# Antibody substitutions at the helix and strand surface of THEM4

A glutamate on a strand, ringed by heavy-chain tyrosines in the starting complex, marks this site on the target, the acyl-coenzyme A thioesterase THEM4 from Bacillota. The binder is an antibody Fv. All structures and outcomes here come from computation rather than measurement.

Target sequence: MENALDAMLARGEHTFWNYLGCEYISGDQNEVKIELDAQEHHTNSLGIIHGGVLTSLMDQAMGMVATARKNLDSCVTTNLNVHFMSPMKQGRLFVSAIILHEAGRSLTSQARIHDSEGNLGCMATGSFRVIQRKS

Starting Fv: VH: EVQLVQSGAEVKKPGESLKISCKGSGYSLISNYVGWVRQMPGKGLEWMGDIYISRGSTYYSEKFKVQVTISADKSISTAYLQWSSLKASDTAMYYCARTSSRHGRAFAYWGQGTLVTVSS VL: DIVMTQTPLSLSVTPGQPASISCRSSQSLILYWGKNALHWYLQKPGQSPQLLIYEASNRFEGVPDRFSGSGSGTDFTLKISRVEAEDVGVYYCMQSLYDRKTFGQGTKVEIK

Backbone model:
């Protein structure tokens, strides 16, 4: 479990994960928590956090918990549904993702982002498919 | 087995610079935070700051953020604590410690400590 | 910063008797997912600190059953059901809410 997530994080070091600025907090087969200390370059022209950044954080966290659940090297995103409920500002963002359902090679997950004051700003559901475990 | 091995004891004079190290062994520190904790003689533990090794992102206690620099070299799984100009009041034991993905932000593993003595 | 206050600061215990240490925070340590960002450490004489309890109530691997943690929000307790000679040292609570950490002052536990 922990070894699979550690391996994934090591492989992601020179990818979008580090470019975005993600930090790994904790995770197991049921839940993953990551954070981003959002900077000015993460904002849009209105000065709030870009929706693409928020989407990327939730996709990342949901993909990580899907990988942890299946103890596999990779899963791919097949669908995302994102709700931007309140503007989020520059500062530390707290992302959590959980598994809602799994069947065969398919997983459904949910993610949320809170700010440092505990306010929920957005949430997503996502679908993921295992790609490396063919029989 | 997880081990954090710190650099050896230091005896310094006021005004000198110093950089002490904390090297992880047994597995990579890339996905974890390493923190530095000061313990002055006969006193309690004081959190100085953390570094997320993978990105080099640092988080300091307000008390220490202008007094020390925390850095890392992720290629050798090593974190550093450094002073540009030591003071006698910097005499203390300095511990490094790391988090684990299973224990939240608790410091699950600790180094042996580095004693820094600053005297004229 | 969040202030952590331990009581008592010193405790002398007859071997085999229980001990209880209190830790209070200046604000709630409940994370939005329900866990408490509060941890307990023991520093034995001449040794590095070691983790005893994480997230208020979970024993770290290898920690004896006689150690237990409880509490939520702002008030936390570490209990030792039967103090042994090897339990001598200074106990610290630490908060890790969000990105900054704070230790309590420590509670020195001695054998009478």
């Amino acid at each position: 479990m922990e070894n699979a997530l550690d391996a994934m994080l090591a492989r992601g070091e020179h990818t979008f994960w580090n470019y975005l600025g993600c930090e790994y907090i904790s995770g197991d087969q049921n839940e993953v928590k990551i954070e981003l200390d959002a900077q000015e370059h993460h904002t849009n022209s209105l000065g709030i956090i870009h929706g693409g950044v928020l989407t990327s954080l939730m996709d990342q966290a949901m993909g990580m918990v899907a990988t942890a659940r299946k103890n596999l090297d990779s899963c791919v995103t097949t669908n995302l549904n994102v709700h931007f409920m309140s503007p989020m500002k520059q500062g530390r963002l707290f992302v959590s993702a959980i598994i809602l359902h799994e069947a065969g090679r398919s997983l459904t997950s949910q993610a949320r982002i809170h700010d440092s004051e505990g306010n929920l700003g957005c949430m997503a559901t996502g679908s993921f498919r295992v790609i490396q475990r063919k029989s | 087995e997880v081990q954090l091995v710190q650099s050896g004891a230091e005896v310094k004079k006021p005004g000198e610079s110093l950089k002490i190290s904390c090297k992880g062994s047994g597995y990579s520190l890339i996905s974890n935070y390493v923190g530095w904790v000061r313990q002055m003689p006969g006193k309690g533990l004081e959190w100085m700051g953390d570094i997320y090794i993978s990105r080099g992102s640092t988080y300091y206690s307000e008390k220490f953020k202008v007094q020390v620099t925390i850095s890392a070299d992720k290629s050798i799984s090593t974190a550093y604590l450094q002073w540009s100009s030591l003071k006698a009041s910097d005499t203390a034991m300095y511990y490094c410690a790391r988090t684990s993905s299973r224990h939240g932000r608790a410091f699950a593993y600790w180094g042996q400590g580095t004693l820094v003595t600053v005297s004229s | 910063d969040i202030v952590m206050t331990q009581t008592p600061l010193s405790l002398s215990v007859t071997p085999g008797q229980p001990a209880s240490i209190s830790c209070r925070s200046s604000q709630s340590l409940i994370l939005y997912w329900g866990k408490n960002a509060l941890h307990w450490y023991l520093q034995k004489p001449g040794q590095s600190p070691q983790l005893l309890i994480y997230e208020a109530s979970n024993r770290f691997e290898g920690v004896p059953d006689r150690f237990s943690g409880s509490g939520s929000g702002t008030d936390f307790t570490l209990k030792i059901s039967r103090v042994e000679a090897e339990d001598v040292g200074v106990y610290y609570c630490m908060q890790s809410l969000y990105d900054r950490k704070t230790f309590g002052q420590g509670t020195k536990v001695e054998i009478k």

Numbering runs sequentially along each chain, and residues without a heavy-chain or light-chain label belong to the target. Each candidate is built from and compared with the incumbent, the best design so far.

## The light chain at Lys33

The first candidate changes light-chain tryptophan 33, which rests against the target's Lys33, to aspartate. Predicted binding moves upward, and the substitution is kept. The aspartate preserves the contact and adds a salt bridge, which probably outweighs the new proximity of light-chain Lys35 to the same target lysine.

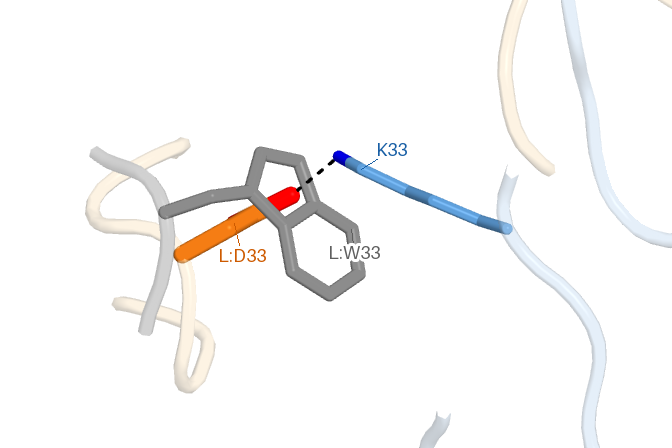
Light-chain tryptophan 33 (old side chain, gray) to aspartate (new, orange), beside Lys33 (target, blue). Only one of the repeated predictions is pictured each time, with dashes for its possible hydrogen bonds; the text goes by what most predictions agree on, which may be fewer bonds.

## Around Glu23 and Arg92

Heavy-chain tyrosine 33 to valine, arginine 55 to serine and tyrosine 59 to arginine come together. Both tyrosines hydrogen-bond to Glu23 and Arg92, while the original arginine bonds to the Asn18 backbone and lies against Gly21. The modelled complex shows impaired binding, so the incumbent stays.

The valine loses steady contact and the serine only grazes the target. The new arginine pairs with Glu23 but sits near the positive Arg92. Lost hydrogen bonds and packing may explain the decline, though no single substitution can be blamed.

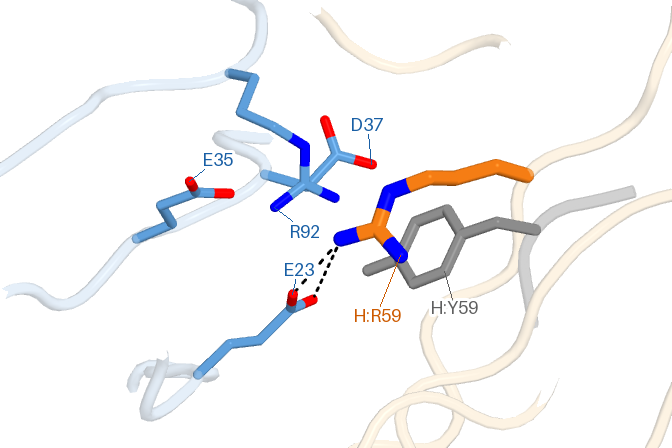
Heavy-chain tyrosine 59 to arginine, with target Glu23, Glu35, Asp37 and Arg92.

## The Phe94 and His114 patch

Light-chain tyrosine 32, lying against Phe94 and His114, becomes phenylalanine. The predicted interaction is undermined, and tyrosine stays. Phenylalanine touches the same residues, so the contacts leave the hydroxyl's apparent value unexplained.

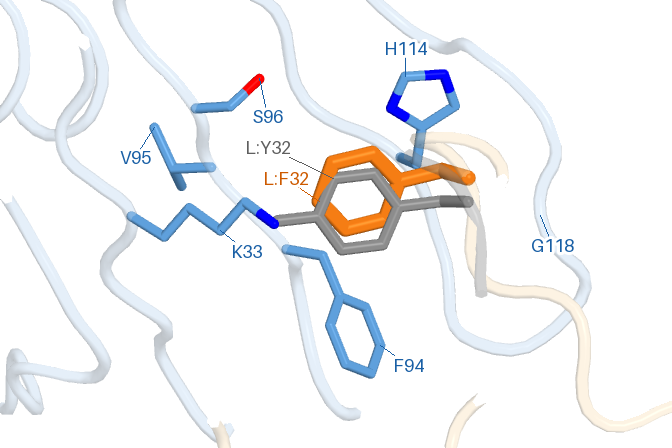
Light-chain tyrosine 32 to phenylalanine, near target Phe94 and His114.

## Heavy-chain CDR-H3 and CDR-H1

Heavy-chain serine 100, which only brushes Ile25, becomes aspartate. This variant shows better computed binding and becomes the incumbent. The aspartate has no stable target contact, so the effect may be indirect: heavy-chain Ser101 now meets Ser26, although heavy-chain Ser57 loses its hydrogen bond to Glu23.

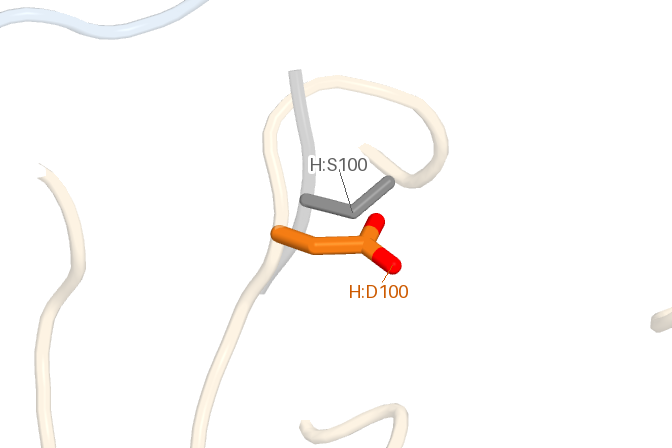
Heavy-chain serine 100 to aspartate, with no target residue close enough to draw.

Next is heavy-chain asparagine 32 to tyrosine, at a position without lasting target contact. The complex is predicted to be about as tight as the incumbent's, and the substitution is set aside. The tyrosine finds no steady partner either.

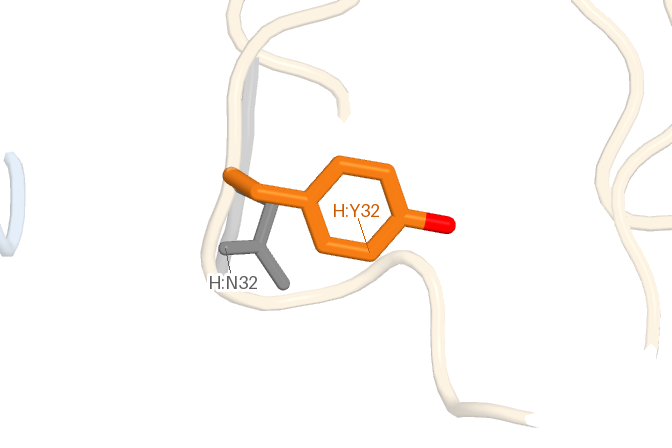
Heavy-chain asparagine 32 to tyrosine, with no target residue in range.

Heavy-chain histidine 103, also unengaged, becomes alanine. In predicted binding this is neither a gain nor a loss, and histidine remains. Alanine likewise makes no persistent contact, suggesting that this side chain contributes little.

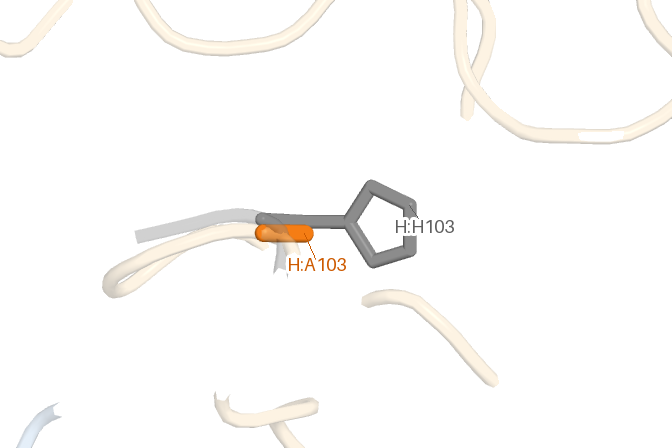
Heavy-chain histidine 103 to alanine, without nearby target residues.

Another candidate combines heavy-chain serine 31 to phenylalanine, asparagine 32 to tyrosine and aspartate 100 back to serine. Of the outgoing residues, only the serine holds a contact, with Tyr24. Per the model, binding moves upward, and all three substitutions carry forward.

The phenylalanine covers Leu9 and Ala10 on the target's first helix. The tyrosine hydrogen-bonds to Asp6 and leans on Tyr24, while the restored serine skims Glu2 and Ile25. Burying nonpolar helix surface plausibly helps. Since the tyrosine alone made no difference, its contacts seem to depend on the accompanying changes, and credit belongs to the set.

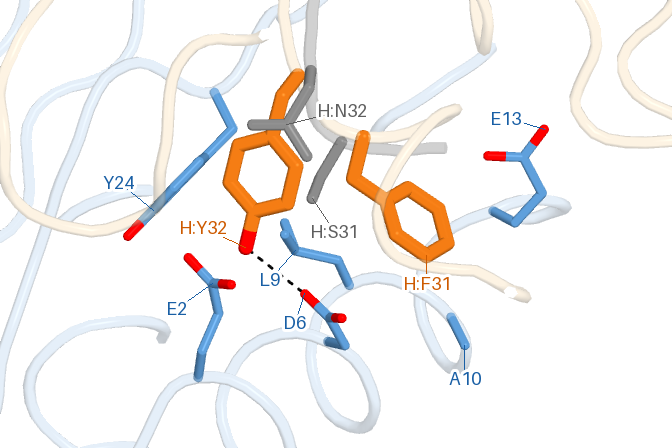
Heavy-chain serine 31 to phenylalanine and asparagine 32 to tyrosine, with target Asp6, Leu9, Ala10 and Tyr24.

## The heavy chain at Glu23 and Glu13

Heavy-chain tyrosine 33 to arginine replaces a residue that hydrogen-bonds to Glu23 and Arg92 and sits against Glu23 and Ile25. The interaction's predicted strength is essentially undisturbed, and tyrosine is retained. Arginine forms a salt bridge with Glu23, perhaps offsetting the lost contacts and its closeness to Arg92.

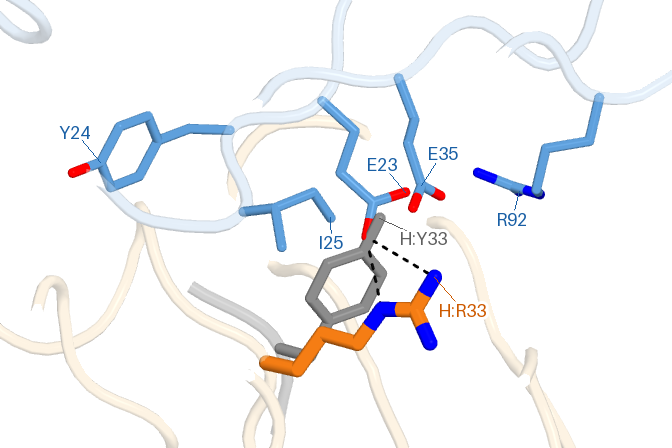
Heavy-chain tyrosine 33 to arginine, with target Glu23, Ile25 and Arg92.

Heavy-chain serine 54, hydrogen-bonded to Glu13, becomes lysine. The variant shows poorer modelled binding and is dropped. Lysine bonds to Asn18 instead. Contacts appear elsewhere with Ser26 and Lys33, but heavy-chain Tyr32 and Tyr33 lose their packing along the strand from Glu23 to Ile25. The longer side chain may shift the antibody's seating.

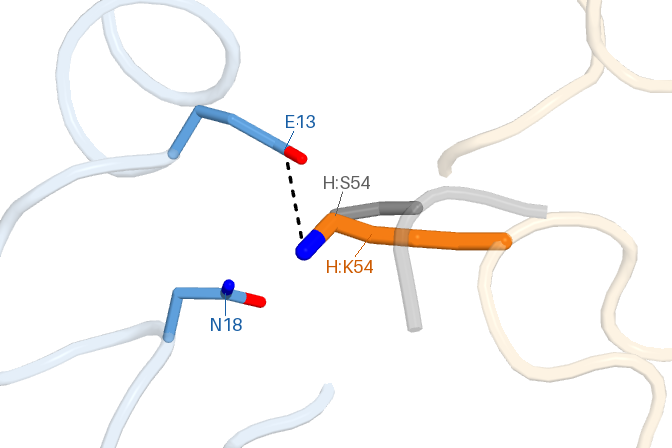
Heavy-chain serine 54 to lysine, with target Glu13 and Asn18.

## The light chain at Arg92

Light-chain aspartate 99, which lacks a consistent target contact, becomes threonine. The complex is predicted to be tighter, making this the incumbent. Threonine settles against Arg92, heavy-chain Tyr32 gains packing with Glu2 and Asp6, and heavy-chain Arg55 adds a hydrogen bond to Asn18. The benefit may therefore be both local and distributed.

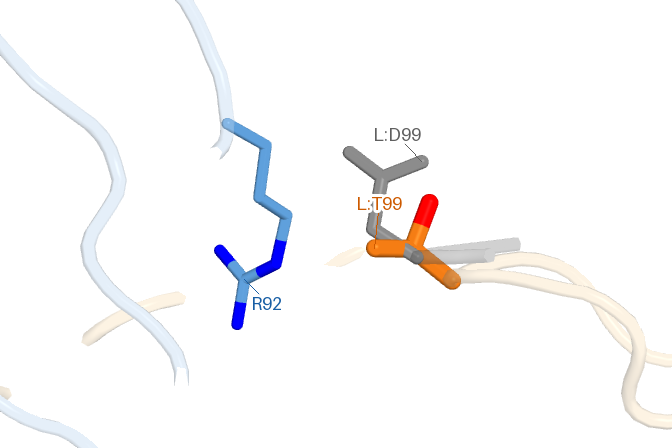
Light-chain aspartate 99 to threonine, beside target Arg92.

Light-chain threonine 99 to valine then swaps a hydroxyl for a methyl in the residue touching Arg92. Computed binding neither gains nor loses, so threonine stays. Valine makes the same contact, suggesting that the small branched shape matters more than the hydroxyl.

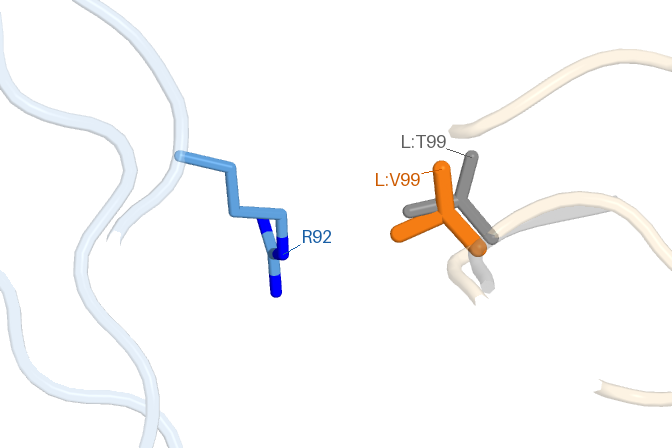
Light-chain threonine 99 to valine, beside target Arg92.

## Heavy-chain CDR-H1 and CDR-H2

Heavy-chain tyrosine 27 to arginine, serine 57 to aspartate and tyrosine 59 to histidine are tested together. Beforehand, the first just reaches Asp6, the second hydrogen-bonds to Glu23, and the third bonds to Glu23 and Arg92. Predicted binding moves sharply downward, and the incumbent stands.

The arginine gains a salt bridge with Glu13, but the aspartate puts negative charge beside Glu23 and the histidine scarcely meets Arg92. Heavy-chain Tyr33 and Ser54 also lose hydrogen bonds. Repulsion and a disrupted polar network are likely causes, though the individual effects cannot be separated.

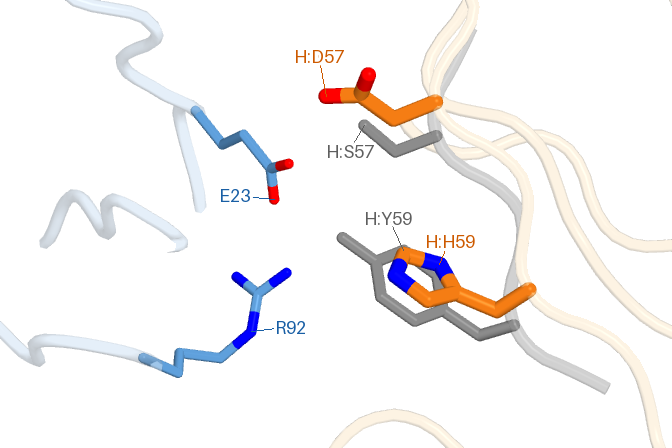
Heavy-chain tyrosine 59 to histidine and serine 57 to aspartate, with target Glu23 and Arg92.

Heavy-chain tyrosine 32, now nestled against Glu2, Asp6 and Tyr24 and hydrogen-bonded to Asp6, becomes valine. The complex shows impaired binding in the model, so tyrosine remains. Valine holds no steady contact, and heavy-chain Arg102 replaces heavy-chain Arg98 in pairing with Glu2. The tyrosine, neutral when first added alone, apparently contributes once it engages the target.

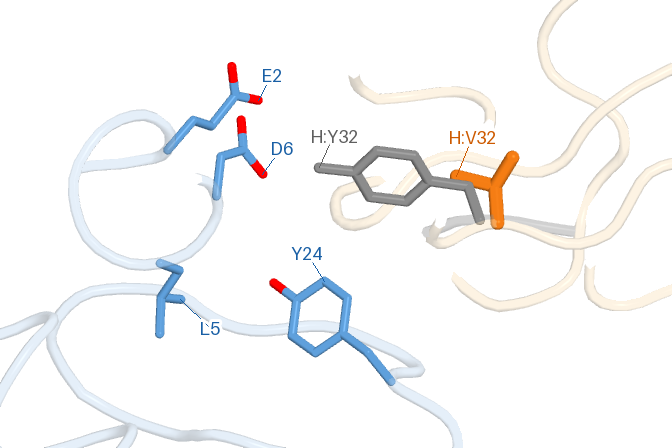
Heavy-chain tyrosine 32 to valine, with target Glu2, Leu5, Asp6 and Tyr24.

Heavy-chain tyrosine 52 to lysine removes a ring lying against Glu23 and a hydrogen bond to the Tyr24 backbone. The predicted interaction is severely undermined, and the candidate is discarded. It cannot be placed reliably on the target, so its contacts are unknown. A flexible lysine presumably cannot reproduce the ring's fit, even with a glutamate nearby.

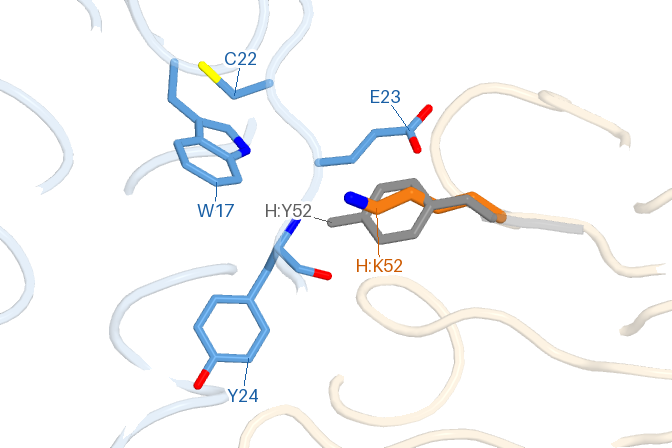
Heavy-chain tyrosine 52 to lysine, laid onto the incumbent's pose, with target Trp17, Cys22, Glu23 and Tyr24.

Heavy-chain arginine 55 to tyrosine replaces a residue that hydrogen-bonds to the backbone and side chain of Asn18 and runs along Gly21 and Glu23. This variant shows far poorer predicted binding and is not kept. Its placement is too uncertain to read contacts from, but a rigid ring probably cannot match arginine's reach and hydrogen-bond donors.

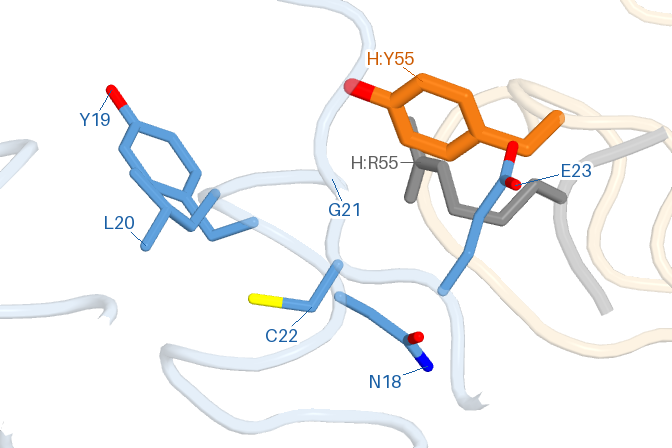
Heavy-chain arginine 55 to tyrosine, with target residues Asn18 through Glu23.

## The whole interface

The best design overall carries heavy-chain serine 31 to phenylalanine and asparagine 32 to tyrosine, plus light-chain tryptophan 33 to aspartate and aspartate 99 to threonine. Its predicted binding is far better than the start's, and its interface is modelled with confidence.

Final Fv: VH: EVQLVQSGAEVKKPGESLKISCKGSGYSLIFYYVGWVRQMPGKGLEWMGDIYISRGSTYYSEKFKVQVTISADKSISTAYLQWSSLKASDTAMYYCARTSSRHGRAFAYWGQGTLVTVSS VL: DIVMTQTPLSLSVTPGQPASISCRSSQSLILYDGKNALHWYLQKPGQSPQLLIYEASNRFEGVPDRFSGSGSGTDFTLKISRVEAEDVGVYYCMQSLYTRKTFGQGTKVEIK

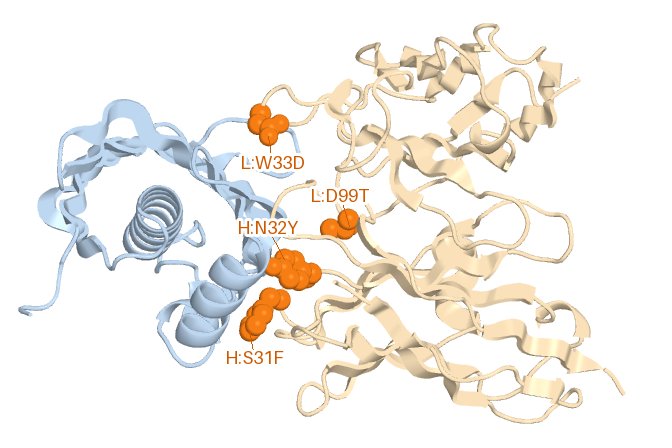
The final complex, with the target pale blue, the binder pale orange and side chains differing from the start as orange spheres.

At the centre, the predictions favor a hydrogen-bonding network around Glu23 and Arg92, supplied by heavy-chain Tyr33, Ser57 and Tyr59. They strongly favor keeping heavy-chain Tyr52 at the Tyr24 backbone and heavy-chain Arg55 at Asn18, although each faces only one alternative in isolation. Along the first helix, they prefer the aromatic pair of heavy-chain Phe31 and Tyr32. On the light chain, they favor tyrosine at 32 against Phe94 and His114, aspartate at 33 opposite Lys33, and a small, uncharged, branched residue at 99 beside Arg92.

The predictions disfavor lysine at heavy-chain 52 or 54, tyrosine at heavy-chain 55, valine at heavy-chain 32 and removal of the light-chain Tyr32 hydroxyl. An acid at heavy-chain 57 and replacement of heavy-chain Tyr59 also look risky, though that evidence comes only from combined substitutions. Offering Glu23 a positive charge in place of a tyrosine brings no predicted gain in any candidate that tries it.